The target was a cytoplasmic protein from Acidobacteriota.

Target sequence: MIRNADTAKHVSDLMHDIFRRIDESTQLVKKTCSAEEFAAYNKAIGRVLGAVVMDVMEPLYDQNPTLKPDNWD

Starting nanobody, numbered sequentially rather than by an antibody scheme: QVQLQESGGGLVQAGGSLRLSCAASGSLSSTNLMGWYRQAPGKQRELVAAISSGGGAIYANSVKGRFTISRDNAANTVYLQMNSLKPEDTAVYYCNVKDFPSPGSAIAYWGQGTQVTVSS

Here is the predicted structure of the unmutated complex.
Amino acid sequence: MIRNADTAKHVSDLMHDIFRRIDESTQLVKKTCSAEEFAAYNKAIGRVLGAVVMDVMEPLYDQNPTLKPDNWD
Amino acid sequence: QVQLQESGGGLVQAGGSLRLSCAASGSLSSTNLMGWYRQAPGKQRELVAAISSGGGAIYANSVKGRFTISRDNAANTVYLQMNSLKPEDTAVYYCNVKDFPSPGSAIAYWGQGTQVTVSS
Repeated sequence: MIRNADTAKHVSDLMHDIFRRIDESTQLVKKTCSAEEFAAYNKAIGRVLGAVVMDVMEPLYDQNPTLKPDNWD
Repeated sequence: QVQLQESGGGLVQAGGSLRLSCAASGSLSSTNLMGWYRQAPGKQRELVAAISSGGGAIYANSVKGRFTISRDNAANTVYLQMNSLKPEDTAVYYCNVKDFPSPGSAIAYWGQGTQVTVSS
């Protein structure tokens, strides 16, 4: 996916931060919206979180094994 | 250090149900992803379902509509309700936690695994 090691490190750090921010948005909707609104949002956001982890982070670590978090596999 | 304790596996007939539980002990950050992977003999381990601290749920296509993941944040426990089980669901199911304690920092934890066997 990304072969430039310095760029891969920055993207990895960014993906960790993006995961955290998306999770915060999910908590906000859960806290402040109806159960029906949360269910609809959560279904969509699950696909987004899945893509961040499975389609970006995992291939990034496959190309850049030294970036792989401890005990990831 | 985080320790994971799985329970709920077993033998069940096709079409039946099981519920897996996994309790995490120790310190997790406020941002983590808890879930389940499975590995059948001779196959690679694959994601089944995962759920973030905020409740965002991820499912493998092969289990959508049949499995439901949930979590209790106060108890640091994740659950997998498995309905309409098929023989191809037979595998060792591993609890997994991906913890994101700070920017650029992540660590994973794995349970010992629990056997699920679905007979035809």

Every structure and outcome here came from computational prediction, not laboratory measurement.

Round 1 introduced P103S into the binder's CDR3, and the design ranked level with the start, which remained the running best. Proline had only grazed target R20, and serine found no lasting partner, suggesting that this side chain contributed little.

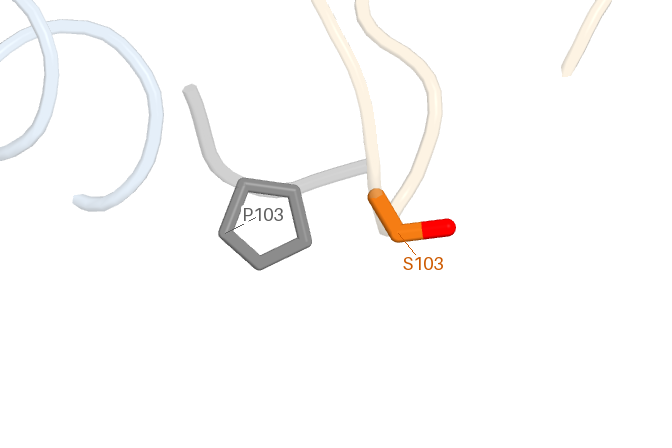
P103S, with the old binder laid onto the new pose, the old side chain gray and the new one orange; target residues, blue in close-ups, are too distant to be drawn here. Here and below, any dashes link polar atoms that lie close in one sampled model; the discussion ignores those that don't recur across predictions.

Round 2 combined A57P in CDR2 with A108L in CDR3 and underperformed in silico. Position 57 still only brushed target N42 and G46. Leucine kept alanine's backbone pairing with target D70 and packing against W72, and reached P69, but gave up both the hydrogen bond and the packing with N71. The larger side chain may have fitted this target loop poorly, although the proline could also have contributed.

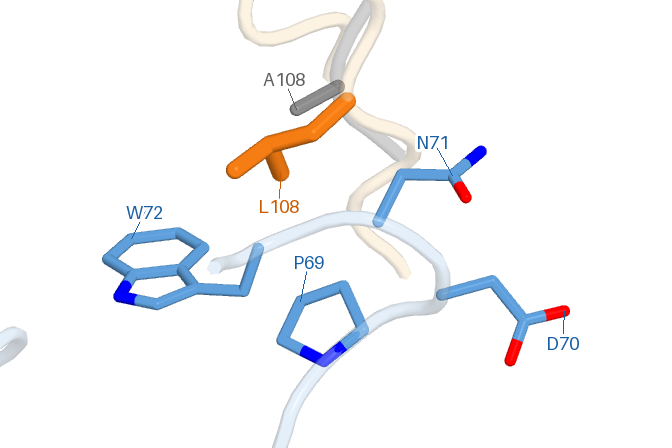
A108L beside target P69, D70, N71 and W72.

In round 3, the CDR3 mutations F100L and G104L left predicted binding essentially unchanged and were not kept. Phenylalanine had rested against target H16, F19 and M57, whereas leucine met F19 and W72, so one set of hydrophobic contacts may have replaced another. Position 104 lost only faint contacts with target D13 and H16.

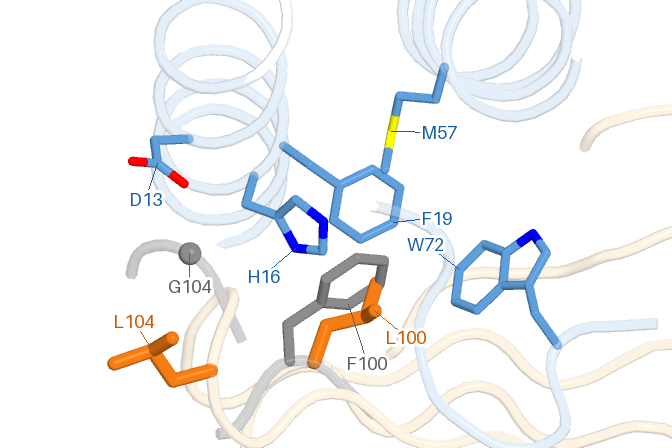
F100L and G104L with target D13, H16, F19, M57 and W72.

Round 4 tried A57S with A108T, and the pair ranked lower. Serine stayed as peripheral as alanine had been. Threonine still lay against target N71 and W72, but the backbone hydrogen bonds to D70 and N71 disappeared. Branching close to the main chain may have hindered that close approach.

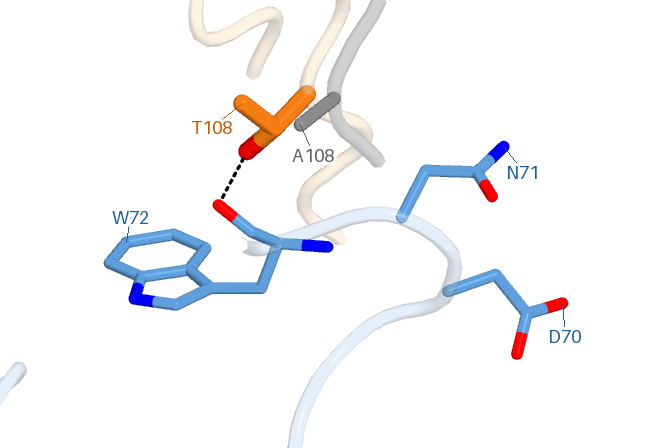
A108T beside target D70, N71 and W72.

Round 5 made T31N in CDR1, which outperformed the start in silico and became the running best. Threonine had leaned on target F19 and R20. Asparagine kept the R20 contact and added a hydrogen bond to target D23, whose carboxylate is a natural acceptor for an amide donor. That bond plausibly drove the gain, helped by a new backbone hydrogen bond from binder S30 to target Q27 and packing of binder L33 against target V53.

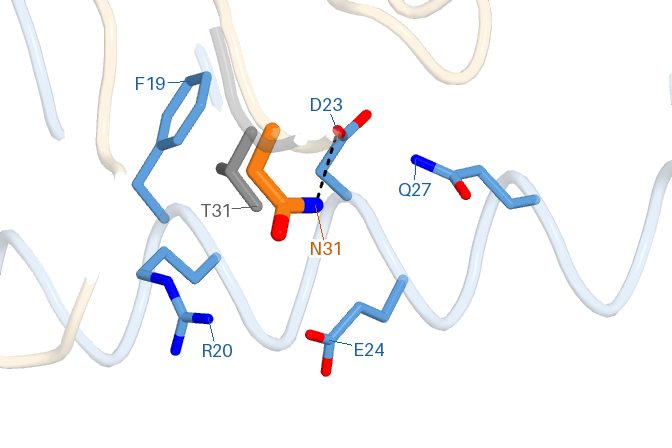
T31N among target F19, R20, D23, E24 and Q27.

With S52T in CDR2 and P101H in CDR3, round 6 gave much weaker predicted binding. Serine had hydrogen-bonded to target D23; threonine instead nestled against target F19 and L49, and binder N31 lost its own bond to D23. Histidine gave up proline's slight contact with target R20. Depriving the aspartate of its partners was a likely cost, though neither mutation was tested alone.

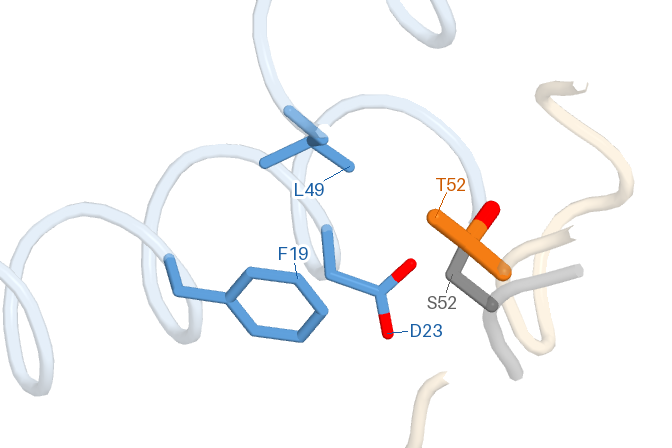
S52T with target F19, D23 and L49.

Round 7 placed N31R and N32W in CDR1, and the design ranked far below the running best. Arginine stayed against target R20 and formed a salt bridge with E24, but lacked the hydrogen bond to D23. Tryptophan, for all its size, merely skimmed target F19, and binder F100 lost its hold on target R20. The new charge pair apparently could not repay these losses.

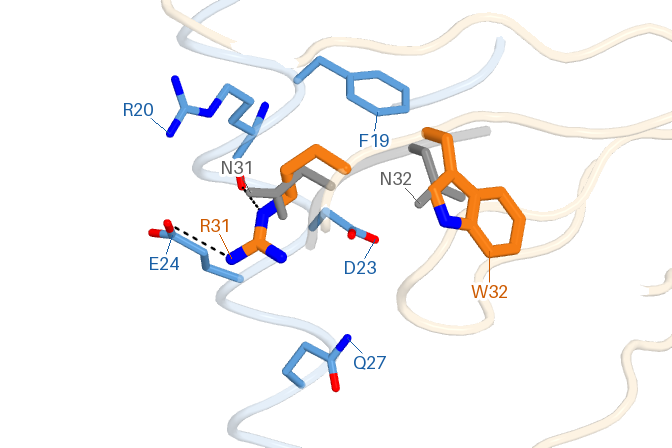
N31R and N32W near target F19, R20, D23, E24 and Q27.

Round 8 paired A57T with the CDR3 mutation A106S, and predicted binding weakened. T57 gained a backbone hydrogen bond to target N42. Serine added a hydrogen bond to target H16 but lost alanine's packing against P69, while its neighbours S105 and I107 let go of target H16 and D70, respectively. A loosening of this CDR3 stretch may have outweighed the new bonds.

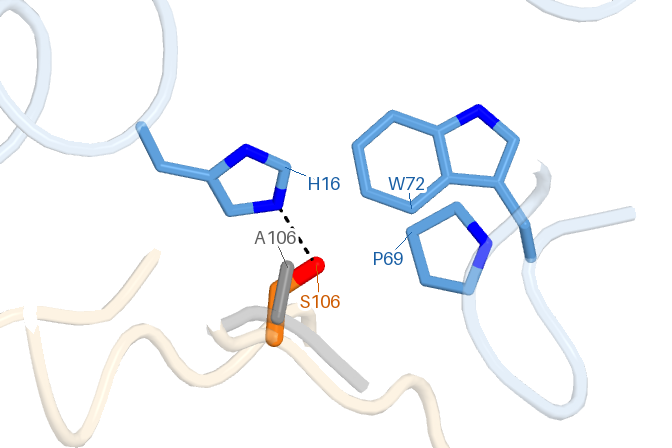
A106S with target H16, P69 and W72.

N31R and I107V, tested in round 9, underperformed by a wide margin in silico. This time arginine formed no salt bridge and scarcely reached target D23, while the shorter valine lost most of isoleucine's contact with target D70. As in round 7, binder S30 parted from target Q27 and binder F100 from target R20. The repetition cast suspicion on arginine, without isolating it.

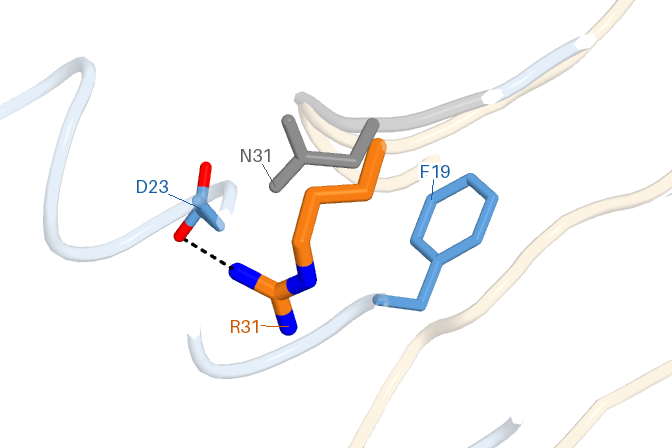
N31R near target F19 and D23, with the old binder laid onto the new pose.

Round 10 tested A108G alone, and it ranked lower. Glycine preserved the backbone pairing with target D70 but lost the hydrogen bond to N71 and the packing against W72. Alanine's methyl group probably both touched the indole ring and restrained a backbone that glycine left more flexible.

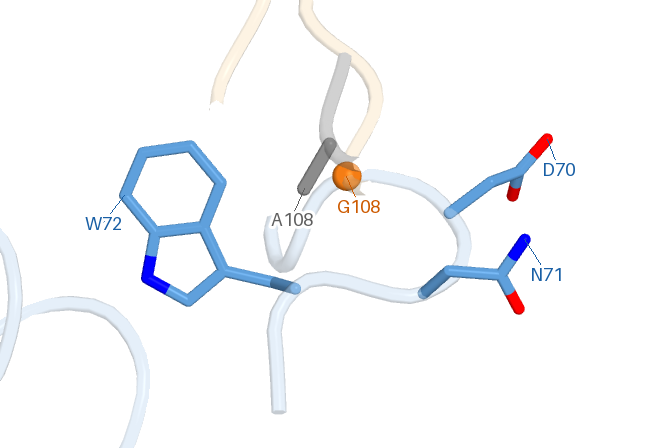
A108G beside target D70, N71 and W72.

In round 11, G55S in CDR2 weakened predicted binding. Serine retained the backbone hydrogen bond to target N42 and added contact with F38. Elsewhere, binder L33 lost target V53, and binder A108 lost its bond to target N71. The local contacts did not explain the decline; glycine's conformational freedom may have mattered.

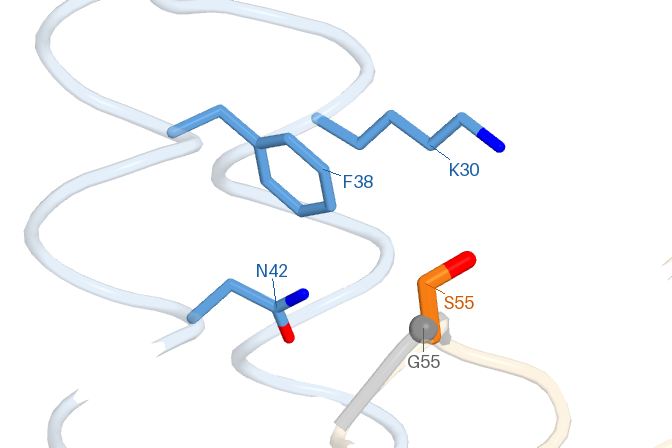
G55S with target K30, F38 and N42.

Round 12 brought S102G and A106N into CDR3, and the design fell far down the ranking. Glycine lost a marginal contact with target R20, and asparagine kept target P69 but not H16. Binder F100 also left target M57, and binder P103 left target D17. Added flexibility, a larger polar side chain, or both may have reshaped the loop.

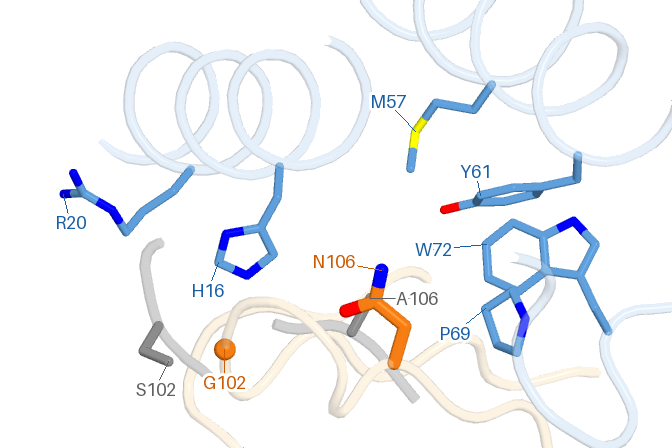
A106N and S102G with target residues including H16, R20, M57 and P69.

Round 13 combined G56A in CDR2 with A106H and underperformed in silico. A56 exchanged a backbone hydrogen bond to target N42 for glancing contacts. Histidine kept the packing against target H16 and P69 and added a hydrogen bond to H16. That gain was perhaps offset by the loss at N42 and by others, including binder F100's packing against target R20.

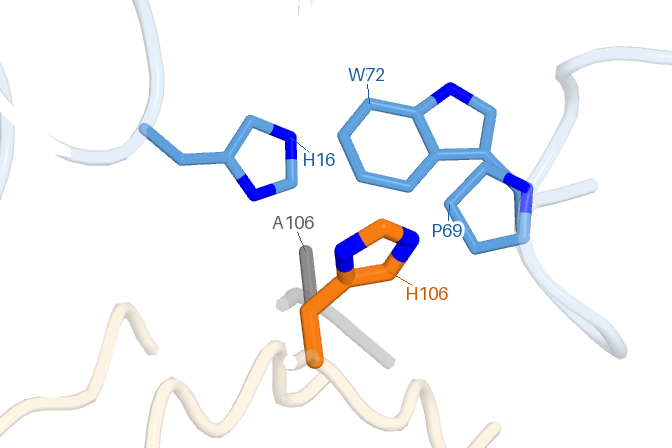
A106H with target H16, P69 and W72.

In round 14, the CDR3 mutations D99L and P103S strengthened predicted binding, and both joined T31N in the running best. Position 99 had no stable target contact before or after, and serine gave up the contact that proline now made with target D17. Elsewhere, binder S53 gained a hydrogen bond to target D23, and binder F100 reached target W72. Because P103S had been neutral in round 1, albeit in a different background, D99L may have helped indirectly through the shape of the loop.

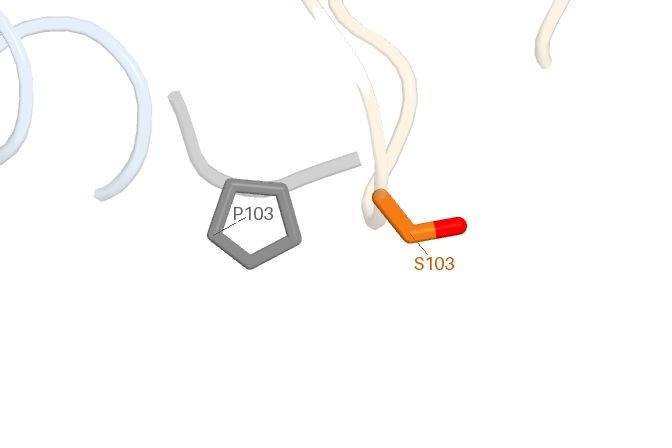
P103S, with the old binder laid onto the new pose and no target residue near enough to draw.

Round 15 introduced A57T and I107T; the design ranked higher, and both were carried forward. T57 took over from binder G56 in making a backbone hydrogen bond to target N42. Where isoleucine had simply rested against target D70, T107 hydrogen-bonded to its backbone, a plausible match for this polar loop. A57T had also appeared in the lower-ranked round 8, and the credit here could not be divided.

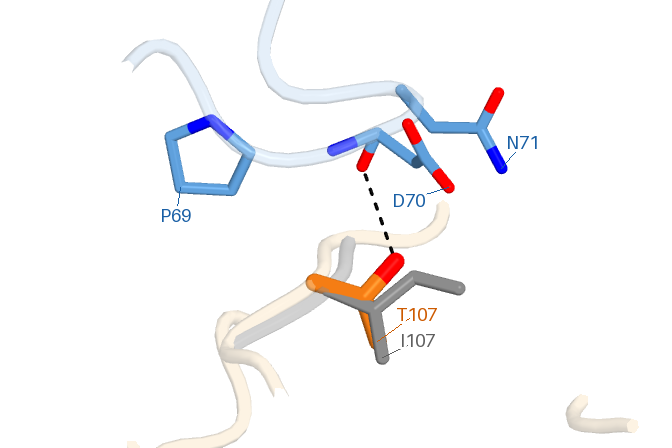
I107T beside target P69, D70 and N71.

Round 16 tried S53D in CDR2 with K98L in CDR3, and predicted binding was weaker. S53 had bonded to target D23 through both backbone and side chain. Aspartate bonded to target N42 instead, possibly repelled by the like charge of D23. Leucine kept lysine's packing against target W72 and added V53. The binder also adopted a different pose, making any local explanation tentative.

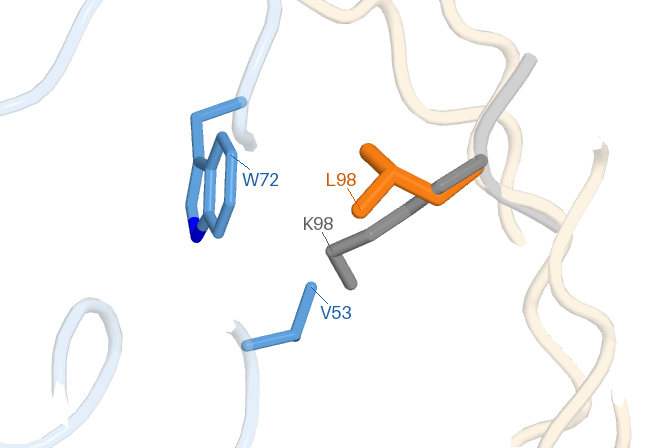
K98L with target V53 and W72, the old binder laid onto the new pose.

In round 17, the reversion N31T together with I58V in CDR2 ranked lower. Threonine touched target F19, R20 and D23 but did not hydrogen-bond to the aspartate, in keeping with round 5. Valine, one carbon shorter than isoleucine, held target G50 but no longer reached L49. Either loss could have mattered.

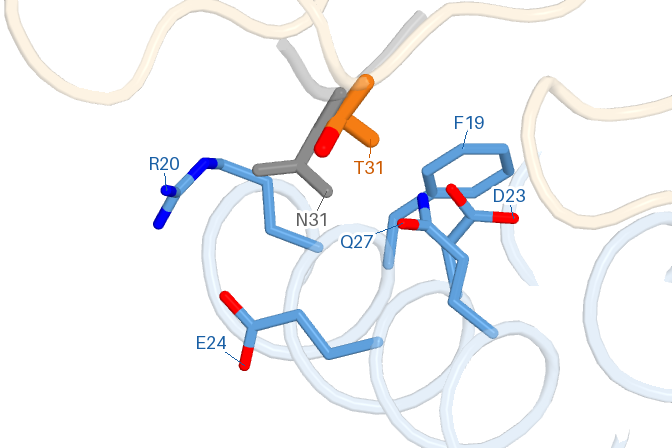
N31T among target F19, R20, D23, E24 and Q27.

Round 18 tested A108Y, which underperformed the running best in silico. Tyrosine lay against target P69 and made a backbone hydrogen bond to N71, but lost alanine's backbone pairing with D70 and packing against W72. Binder K98 lost target W72 as well. The ring was probably too bulky for the two backbones to stay paired.

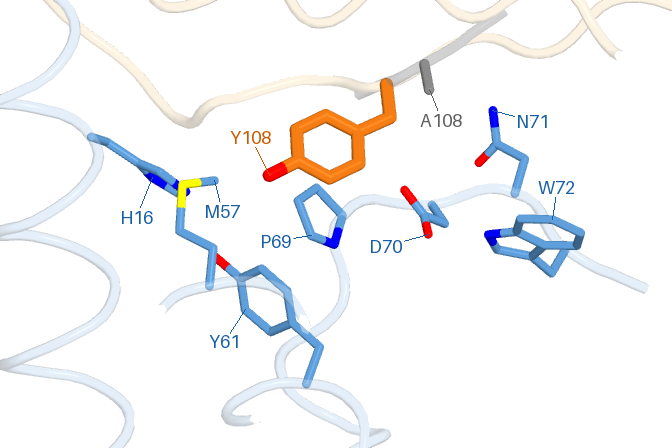
A108Y with target residues including P69, D70, N71 and W72.

The best design overall came from round 15. It carried T31N, A57T, D99L, P103S and I107T, ranked far above the start, and had a confidently predicted interface.

Final sequence: QVQLQESGGGLVQAGGSLRLSCAASGSLSSNNLMGWYRQAPGKQRELVAAISSGGGTIYANSVKGRFTISRDNAANTVYLQMNSLKPEDTAVYYCNVKLFPSSGSATAYWGQGTQVTVSS

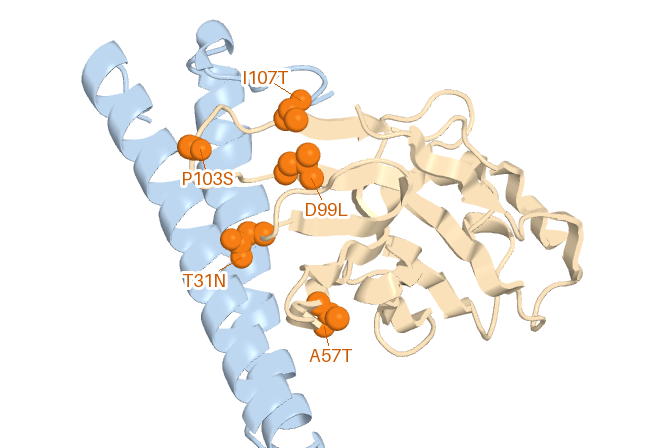
The final complex, with the target pale blue, the binder pale orange and the side chains that differ from the start as orange spheres.

The predictions favored a binder that surrounded target D23, on a helix, with neutral hydrogen-bond donors: asparagine at 31, serines at 52 and 53, and the backbone of G54. The backbones of binder G55 and T57 engaged target N42. Hydrophobic side chains completed the contact with the helices, with binder L33 on target F19 and V53, L47 on target M54, I58 on target L49 and G50, and F100 on target H16, F19 and M57. Leucine appeared tolerable at 100.

Along the target loop from P69 to D73, the predictions favored small binder residues, namely A106, T107 and A108, flanked by K98 against target W72 and W110 against target N71 and D73. Alanine was preferred at 108, where both glycine and tyrosine ranked lower on their own. The predictions also argued against serine at 55 and, with the uncertainty of paired mutations, against arginine at 31, threonine at 52, aspartate at 53, alanine at 56, valine at 58 and polar replacements at 106. Designs that gave up a side-chain hydrogen bond to target D23, or the backbone pairing with target D70, ranked lower whatever contacts they gained.